User: How does a small protein grip a site where exposed aromatic and aliphatic side chains lie among arginines and backbone groups that need polar partners? That is the problem posed by this YdhG-like domain-containing protein from Syntrophomonas.

Target: MVVNRLQNSLEELKSILEQYPEKDGEEYLRFCDNQILRINPEIKIRWARIYGSRWAHLLGNFDDIALKPLRIKLNNNYGILIDNSNSLPPADLQQLIAILKECFEDGPLSGTRDS

Starting minibinder: SEEEGESEEERRARLARELAAIAIERFPEVLRGPGMSEADAKAWLESTVRFAMNAPEERRLLVLEEMLLGDVDDPVLREEIRRIAEELLRLIEQ

Computed backbone of the complex, before any changes:
């Protein structure tokens, strides 16, 4: 079976994101954004820090901001907004979200910055 | 690189911090969400203004409104937040 080109890229993405040494803070978000855009330069993602019900957008897309972006909580501190989710293949989008949730999974929340 | 004293990014960060402080001081009960510390509210608002400053000028109000409104459904609160977004835009464009 010929493995789907996007599936291969997403498995490689998962490996690359998991190997990054510091998985917290804005630098990691920027790294993730860069790697995702290399695989799919058309995706429009905004990265946010979550403060309860409020999402602070830190970096990412601001050119074609959607009225109703797809909002995905990755963990208690970070989430993404996808402004063009309707133009992406649903299976690939769900796989990307699953990869990001796994990469951002933490036990005790986010205290690594202060340790 | 470090070719200039204050880059455009540094200027936007400074202005965003200043405007966030003004907005929190003027509208604390609207902008500070329930259960948010003052520090978290300031960080949230600074990031909001900074992100809006990076948007094209013709889209800044829409960005400010979208980010400040979030999921708020209360029509009175939504109207008040829209007024705050308009005030922030005026301050940004001064």

Advisor: It must cover the greasy surface without stranding polar groups. All structures and binding changes here are computed, not measured in a laboratory.

In the starting model, the binder's second helix lays Trp44 against target Tyr51, Arg54 and Ala56, and Phe51 against target Arg46, His57 and Phe62. The backbone of binder Val30 and Leu31 hydrogen-bonds to target Arg54. Each trial makes substitutions in the parent, the best binder so far.

User: Would you expect Ala43Trp, Arg59Lys and Asp71Glu to help the binder engage the target?

Advisor: No, predicted engagement seems unaffected, so the parent stays. In the second helix, Trp43 reaches target Ala56, His57 and Leu58, where alanine only grazed Tyr51. The loop residue Glu71 newly hydrogen-bonds to target Ser53 and Trp55. Lys59, however, loses arginine's salt bridge to target Asp64, so gains and losses may cancel.

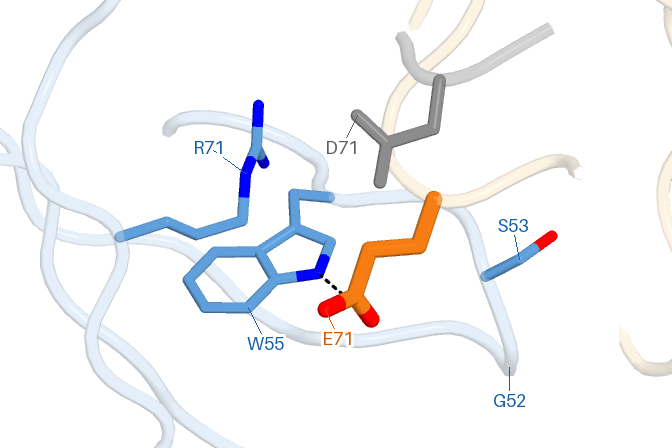
Asp71Glu beside target Ser53, Trp55 and Arg71, with the old side chain gray, the new one orange and target residues blue. Only one of the repeated predictions is pictured each time, with dashes for its possible hydrogen bonds; a bond that most other predictions lack is treated as absent in the text.

User: What do Met36Leu and Arg59Ala do to binding?

Advisor: Nothing notable; predicted binding holds steady. In its loop, Leu36 keeps methionine's contact with target Arg54 but not Tyr51. Ala59, in the third helix, gives up the bridge to target Asp64, which suggests that this charge pair is dispensable.

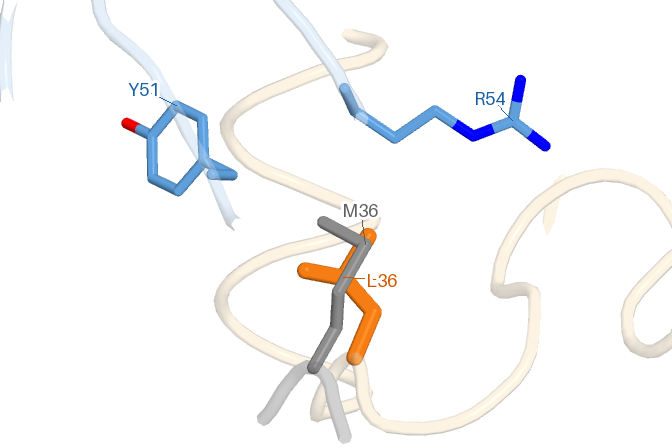
Met36Leu near target Tyr51 and Arg54.

User: Does the Val30Ile, Phe51Leu, Pro56Gln variant outperform the parent?

Advisor: No, they are predicted to perform alike, although the binder shifts position. Ile30 keeps the backbone bond to target Arg54. Leu51 still covers target His57 and Phe62, exchanging Arg46 for Ile65, while the loop residue Gln56 loses proline's contact with target Phe62.

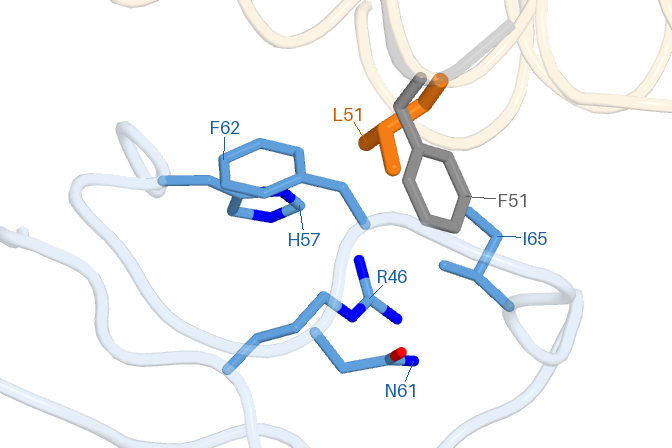
Phe51Leu near target His57, Phe62 and Ile65, with the old binder laid onto the new pose.

User: Is binding lower or higher after Ala43Val and Leu62Met?

Advisor: Neither; the prediction is essentially the same. Val43, like alanine, only brushes target Tyr51. In the third helix, flexible Met62 settles against target Ile65 and Leu67, where leucine hardly reached, without evident benefit.

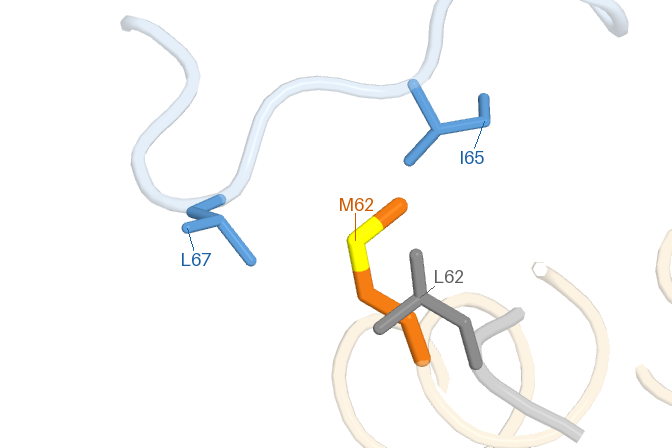
Leu62Met beside target Ile65 and Leu67.

User: Should Met36Arg, Ser47Ala and Phe51Leu help engagement?

Advisor: No, they are predicted to hinder it severely, and no reliable complex emerges. Leu51 was tolerated earlier, and Ser47, in the second helix, only skimmed the target. Arg36 may bring an unwelcome positive charge to where methionine lay against target Tyr51 and Arg54, but that is an inference.

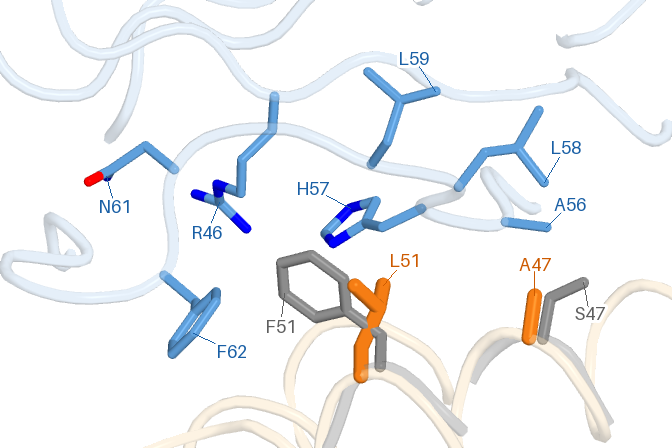
Phe51Leu and Ser47Ala near target Ala56, His57 and Phe62, with the variant laid onto the parent's pose.

User: What is the effect of Asp40Leu and Phe51Tyr?

Advisor: Computed binding holds steady. Leu40, in the second helix, rests on target Tyr51 as aspartate did, so the charge seems unnecessary. The binder's new Tyr51 keeps target His57 and Phe62 and trades Arg46 for Leu58 and Leu59.

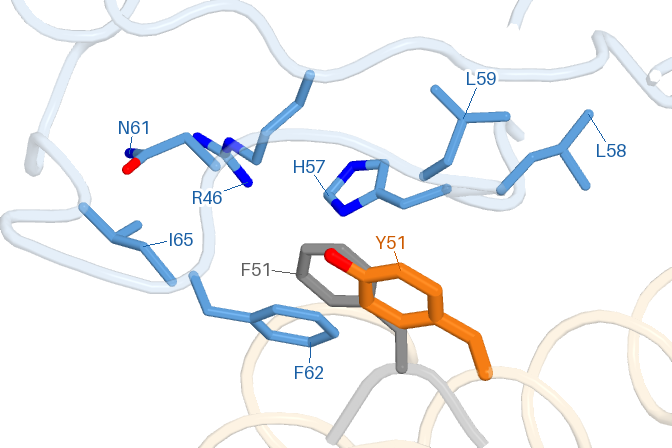
Phe51Tyr among target His57, Leu58, Leu59 and Phe62.

User: Does the variant with Met67Asp and Gly70Ile beat the parent?

Advisor: No, they are expected to perform alike. Asp67, in the third helix, adds a hydrogen bond to methionine's contact with target His57. The loop residue Ile70 leans on target Arg71, which glycine scarcely met. The cost of stripping water from aspartate may offset these additions.

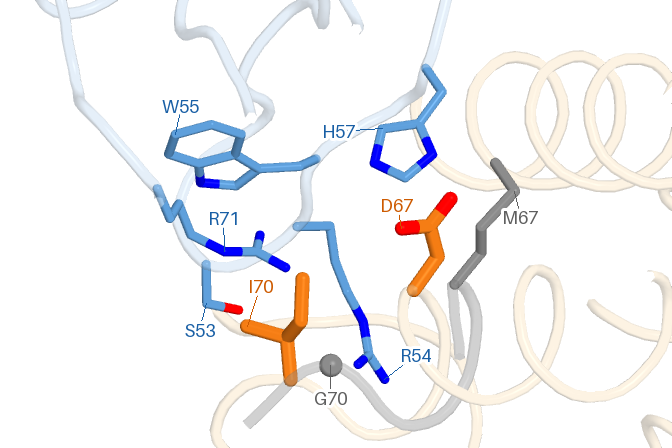
Met67Asp and Gly70Ile near target His57 and Arg71.

User: Is binding lower or higher with Arg32Gln, Arg59Ser and Glu66Asn?

Advisor: Essentially the same, by prediction. Gln32 loses a glancing loop contact with target Arg54, and Ser59 drops the bridge to target Asp64. In the third helix, Asn66 replaces a salt bridge to target Arg46 with hydrogen bonds to that residue and the backbone of target Ala66, so a neutral polar group apparently suffices.

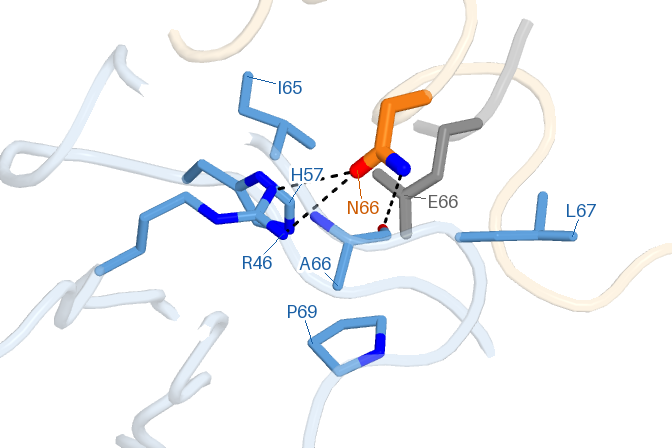
Glu66Asn beside target Arg46, Ile65 and Ala66.

User: Would you expect Val30Thr and Phe51Trp to help?

Advisor: No, modelled engagement seems unaffected. Thr30 preserves the bond to target Arg54, as suits an interaction made by the backbone. The bulkier Trp51 retains target Phe62 and reaches Leu59, but leaves Arg46 and His57. The starting design remains the parent.

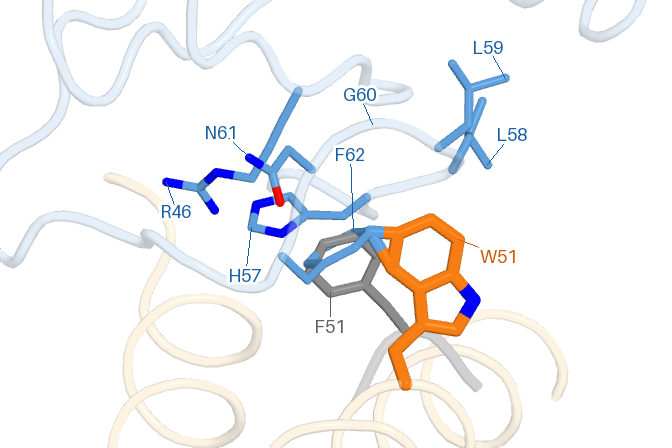
Phe51Trp near target His57, Leu59 and Phe62.

User: What do Leu31Tyr and Asp40Glu do to binding?

Advisor: They weaken predicted binding, leaving no dependable pose. Leu31 bonded through its backbone to target Arg54, and Asp40 touched target Tyr51. A bulky ring might displace the loop, or the longer acid might fit poorly, but the two effects cannot be separated.

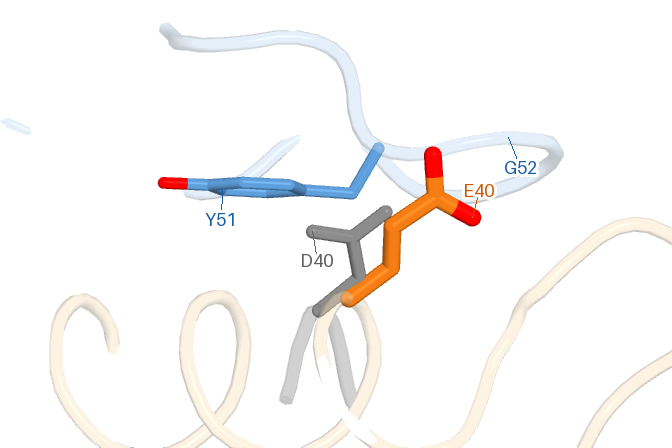
Asp40Glu beside target Tyr51 and Gly52.

User: Does the Trp44Phe, Met67Gln variant outperform the parent?

Advisor: Yes, it is predicted to, and it becomes the new parent. Phe44 loses tryptophan's hydrogen bond to the backbone of target Trp55, but nestles against that residue as well as Tyr51, Arg54 and Ala56. Gln67 keeps methionine's contact with target His57 and adds a hydrogen bond to its backbone. A compact ring and a neutral amide plausibly suit this exposed strand, though either could drive the gain.

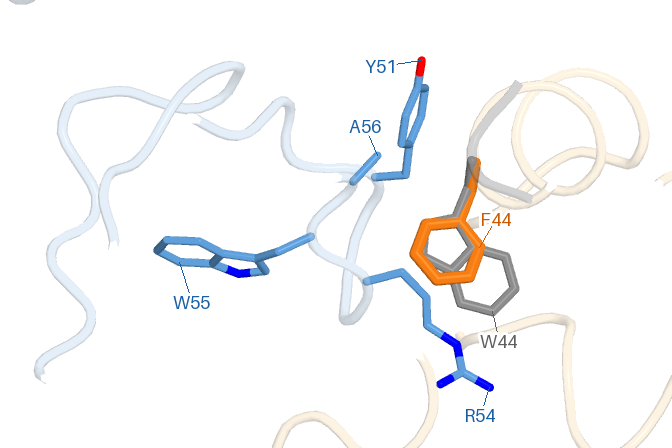
Trp44Phe against target Tyr51, Arg54, Trp55 and Ala56.

User: Is binding lower or higher after Val30Ala and Gln67Thr?

Advisor: Neither, in the prediction, so the parent is kept. Ala30 retains the backbone bond to target Arg54. The shorter Thr67 only brushes target His57 and loses glutamine's hydrogen bond, hinting that this bond is not what drove the previous gain.

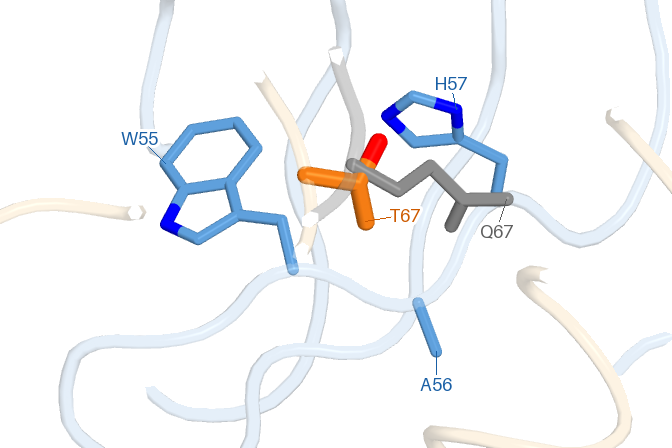
Gln67Thr near target Trp55, Ala56 and His57.

User: Should Phe44Lys and Ala55Val help engagement?

Advisor: No, they should hinder it greatly, with no convincing complex predicted. The loop residue Ala55 touched target Phe62, and valine keeps that position hydrophobic. Lysine is the likelier cause, since it replaces the ring lying across target Tyr51 and Trp55 with a positive charge near Arg54.

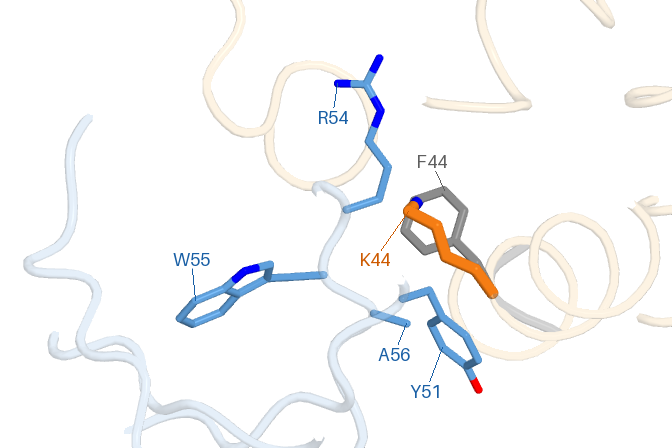
Phe44Lys near target Tyr51, Arg54, Trp55 and Ala56.

User: What do Asp40Tyr and Leu62Phe do?

Advisor: They sharply weaken predicted binding, and the pose becomes uncertain. Asp40 sat against target Tyr51, while Leu62 skimmed target Ile65 and Leu67. Leucine at 40 and methionine at 62 were tolerated, so a rigid ring may be too bulky at one or both.

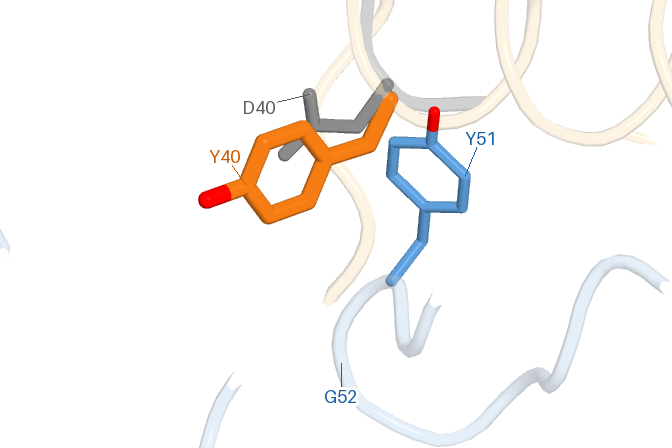
Asp40Tyr beside target Tyr51 and Gly52.

User: Does the Ala21Glu, Thr48Ile, Ala55Phe variant outperform the parent?

Advisor: Yes, by a wide predicted margin, and all three are carried forward. Position 21, in the first helix, makes no lasting target contact before or after. In the second helix, Ile48 reaches target Ala56, which threonine did not, and Phe55 offers target Phe62 a much larger surface than alanine. Burying more hydrophobic area is a plausible reason, though no substitution is isolated.

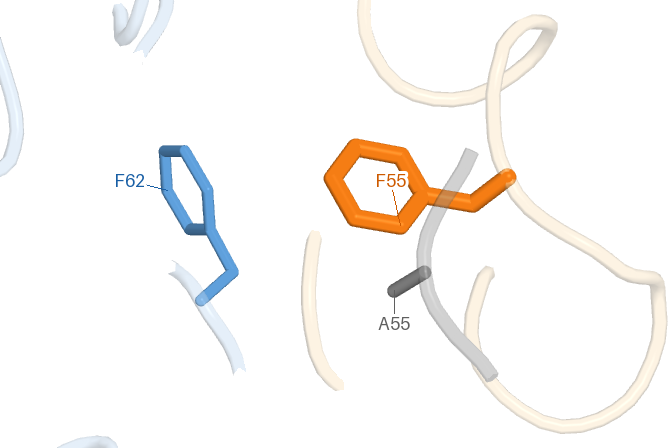
Ala55Phe against target Phe62.

User: Is binding lower or higher with Val30Ile, Met36Trp and Ala43Leu?

Advisor: Much lower in the prediction, so the parent stays. Ile30 and Trp36 keep their predecessors' target partners, but Leu43 touches target Tyr51 less than alanine did. Binder Pro34 loses its backbone bond to target Ser53, and binder Phe44 leaves target Trp55. Crowding around target Tyr51 may be responsible, though the contacts do not fully explain so large a drop.

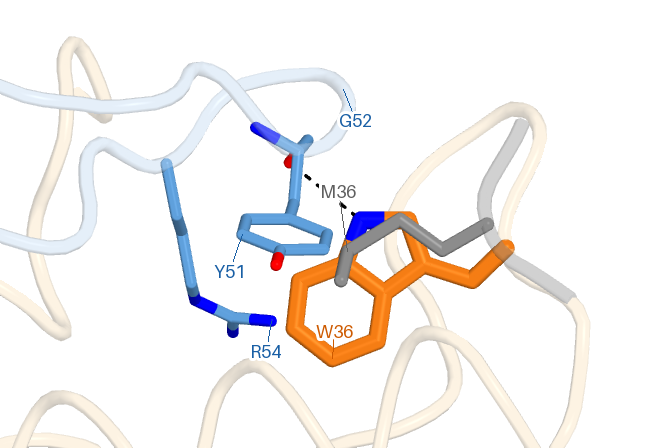
Met36Trp near target Tyr51 and Arg54, with the old binder laid onto the new pose.

User: Would you expect Phe51Val and Phe55Ile to help?

Advisor: Yes, predicted engagement improves, and both are kept. Val51 gives up target His57 but holds Leu58 and Phe62, and Ile55 stays on target Phe62. Binder Val63 now joins them there, and binder Glu66 reaches target His57. Smaller branched side chains may let the helices settle closer.

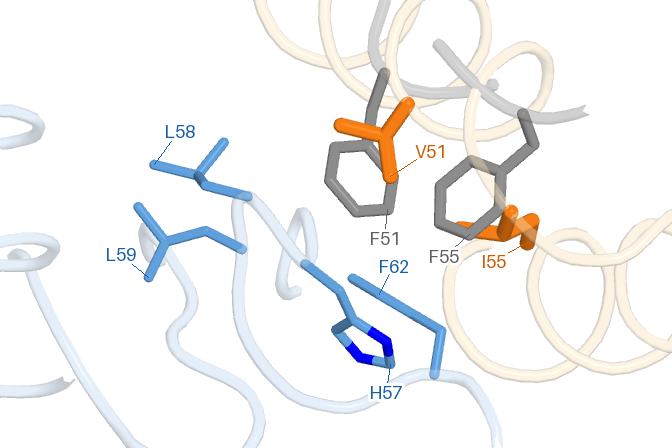
Phe51Val and Phe55Ile near target His57, Leu58 and Phe62.

User: Which design is best overall?

Advisor: That one, combining Ala21Glu, Trp44Phe, Thr48Ile, Phe51Val, Ala55Ile and Met67Gln. Its interface is modelled confidently, and its predicted binding far exceeds that of the start.

Final design: SEEEGESEEERRARLARELAEIAIERFPEVLRGPGMSEADAKAFLESIVRVAMNIPEERRLLVLEEQLLGDVDDPVLREEIRRIAEELLRLIEQ

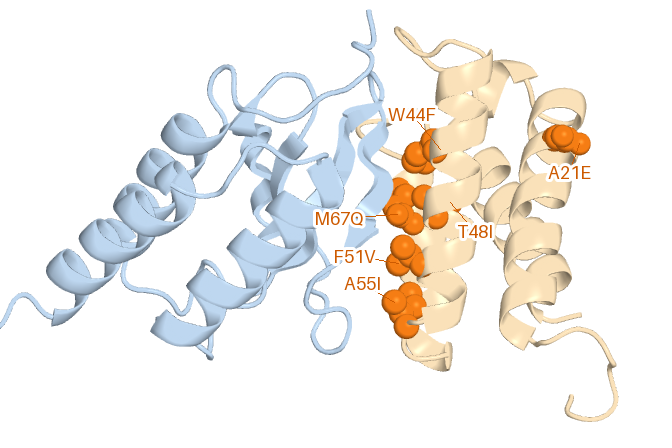
The whole final complex, with the target pale blue, the binder pale orange and side chains that differ from the start as orange spheres.

User: What does this target want from a binder?

Advisor: The predictions favor hydrophobic cover over two patches. One takes an aromatic ring at binder position 44, across target Tyr51 to Ala56, with isoleucine at 48 alongside. The other, around target Phe62, takes nonpolar side chains at binder 51, 55 and 63, with compact branched ones in the best design.

Around these patches, they favor a binder loop at 30 and 31 that offers its backbone to target Arg54, and a polar group at binder 66 facing target Arg46. Binder positions 30, 59 and 67 accept varied side chains.

They disfavor positive charge at binder 36 or 44, near target Arg54, and large rings at binder 31, 36, 40 or 62, although each warning comes from substitutions made in combination.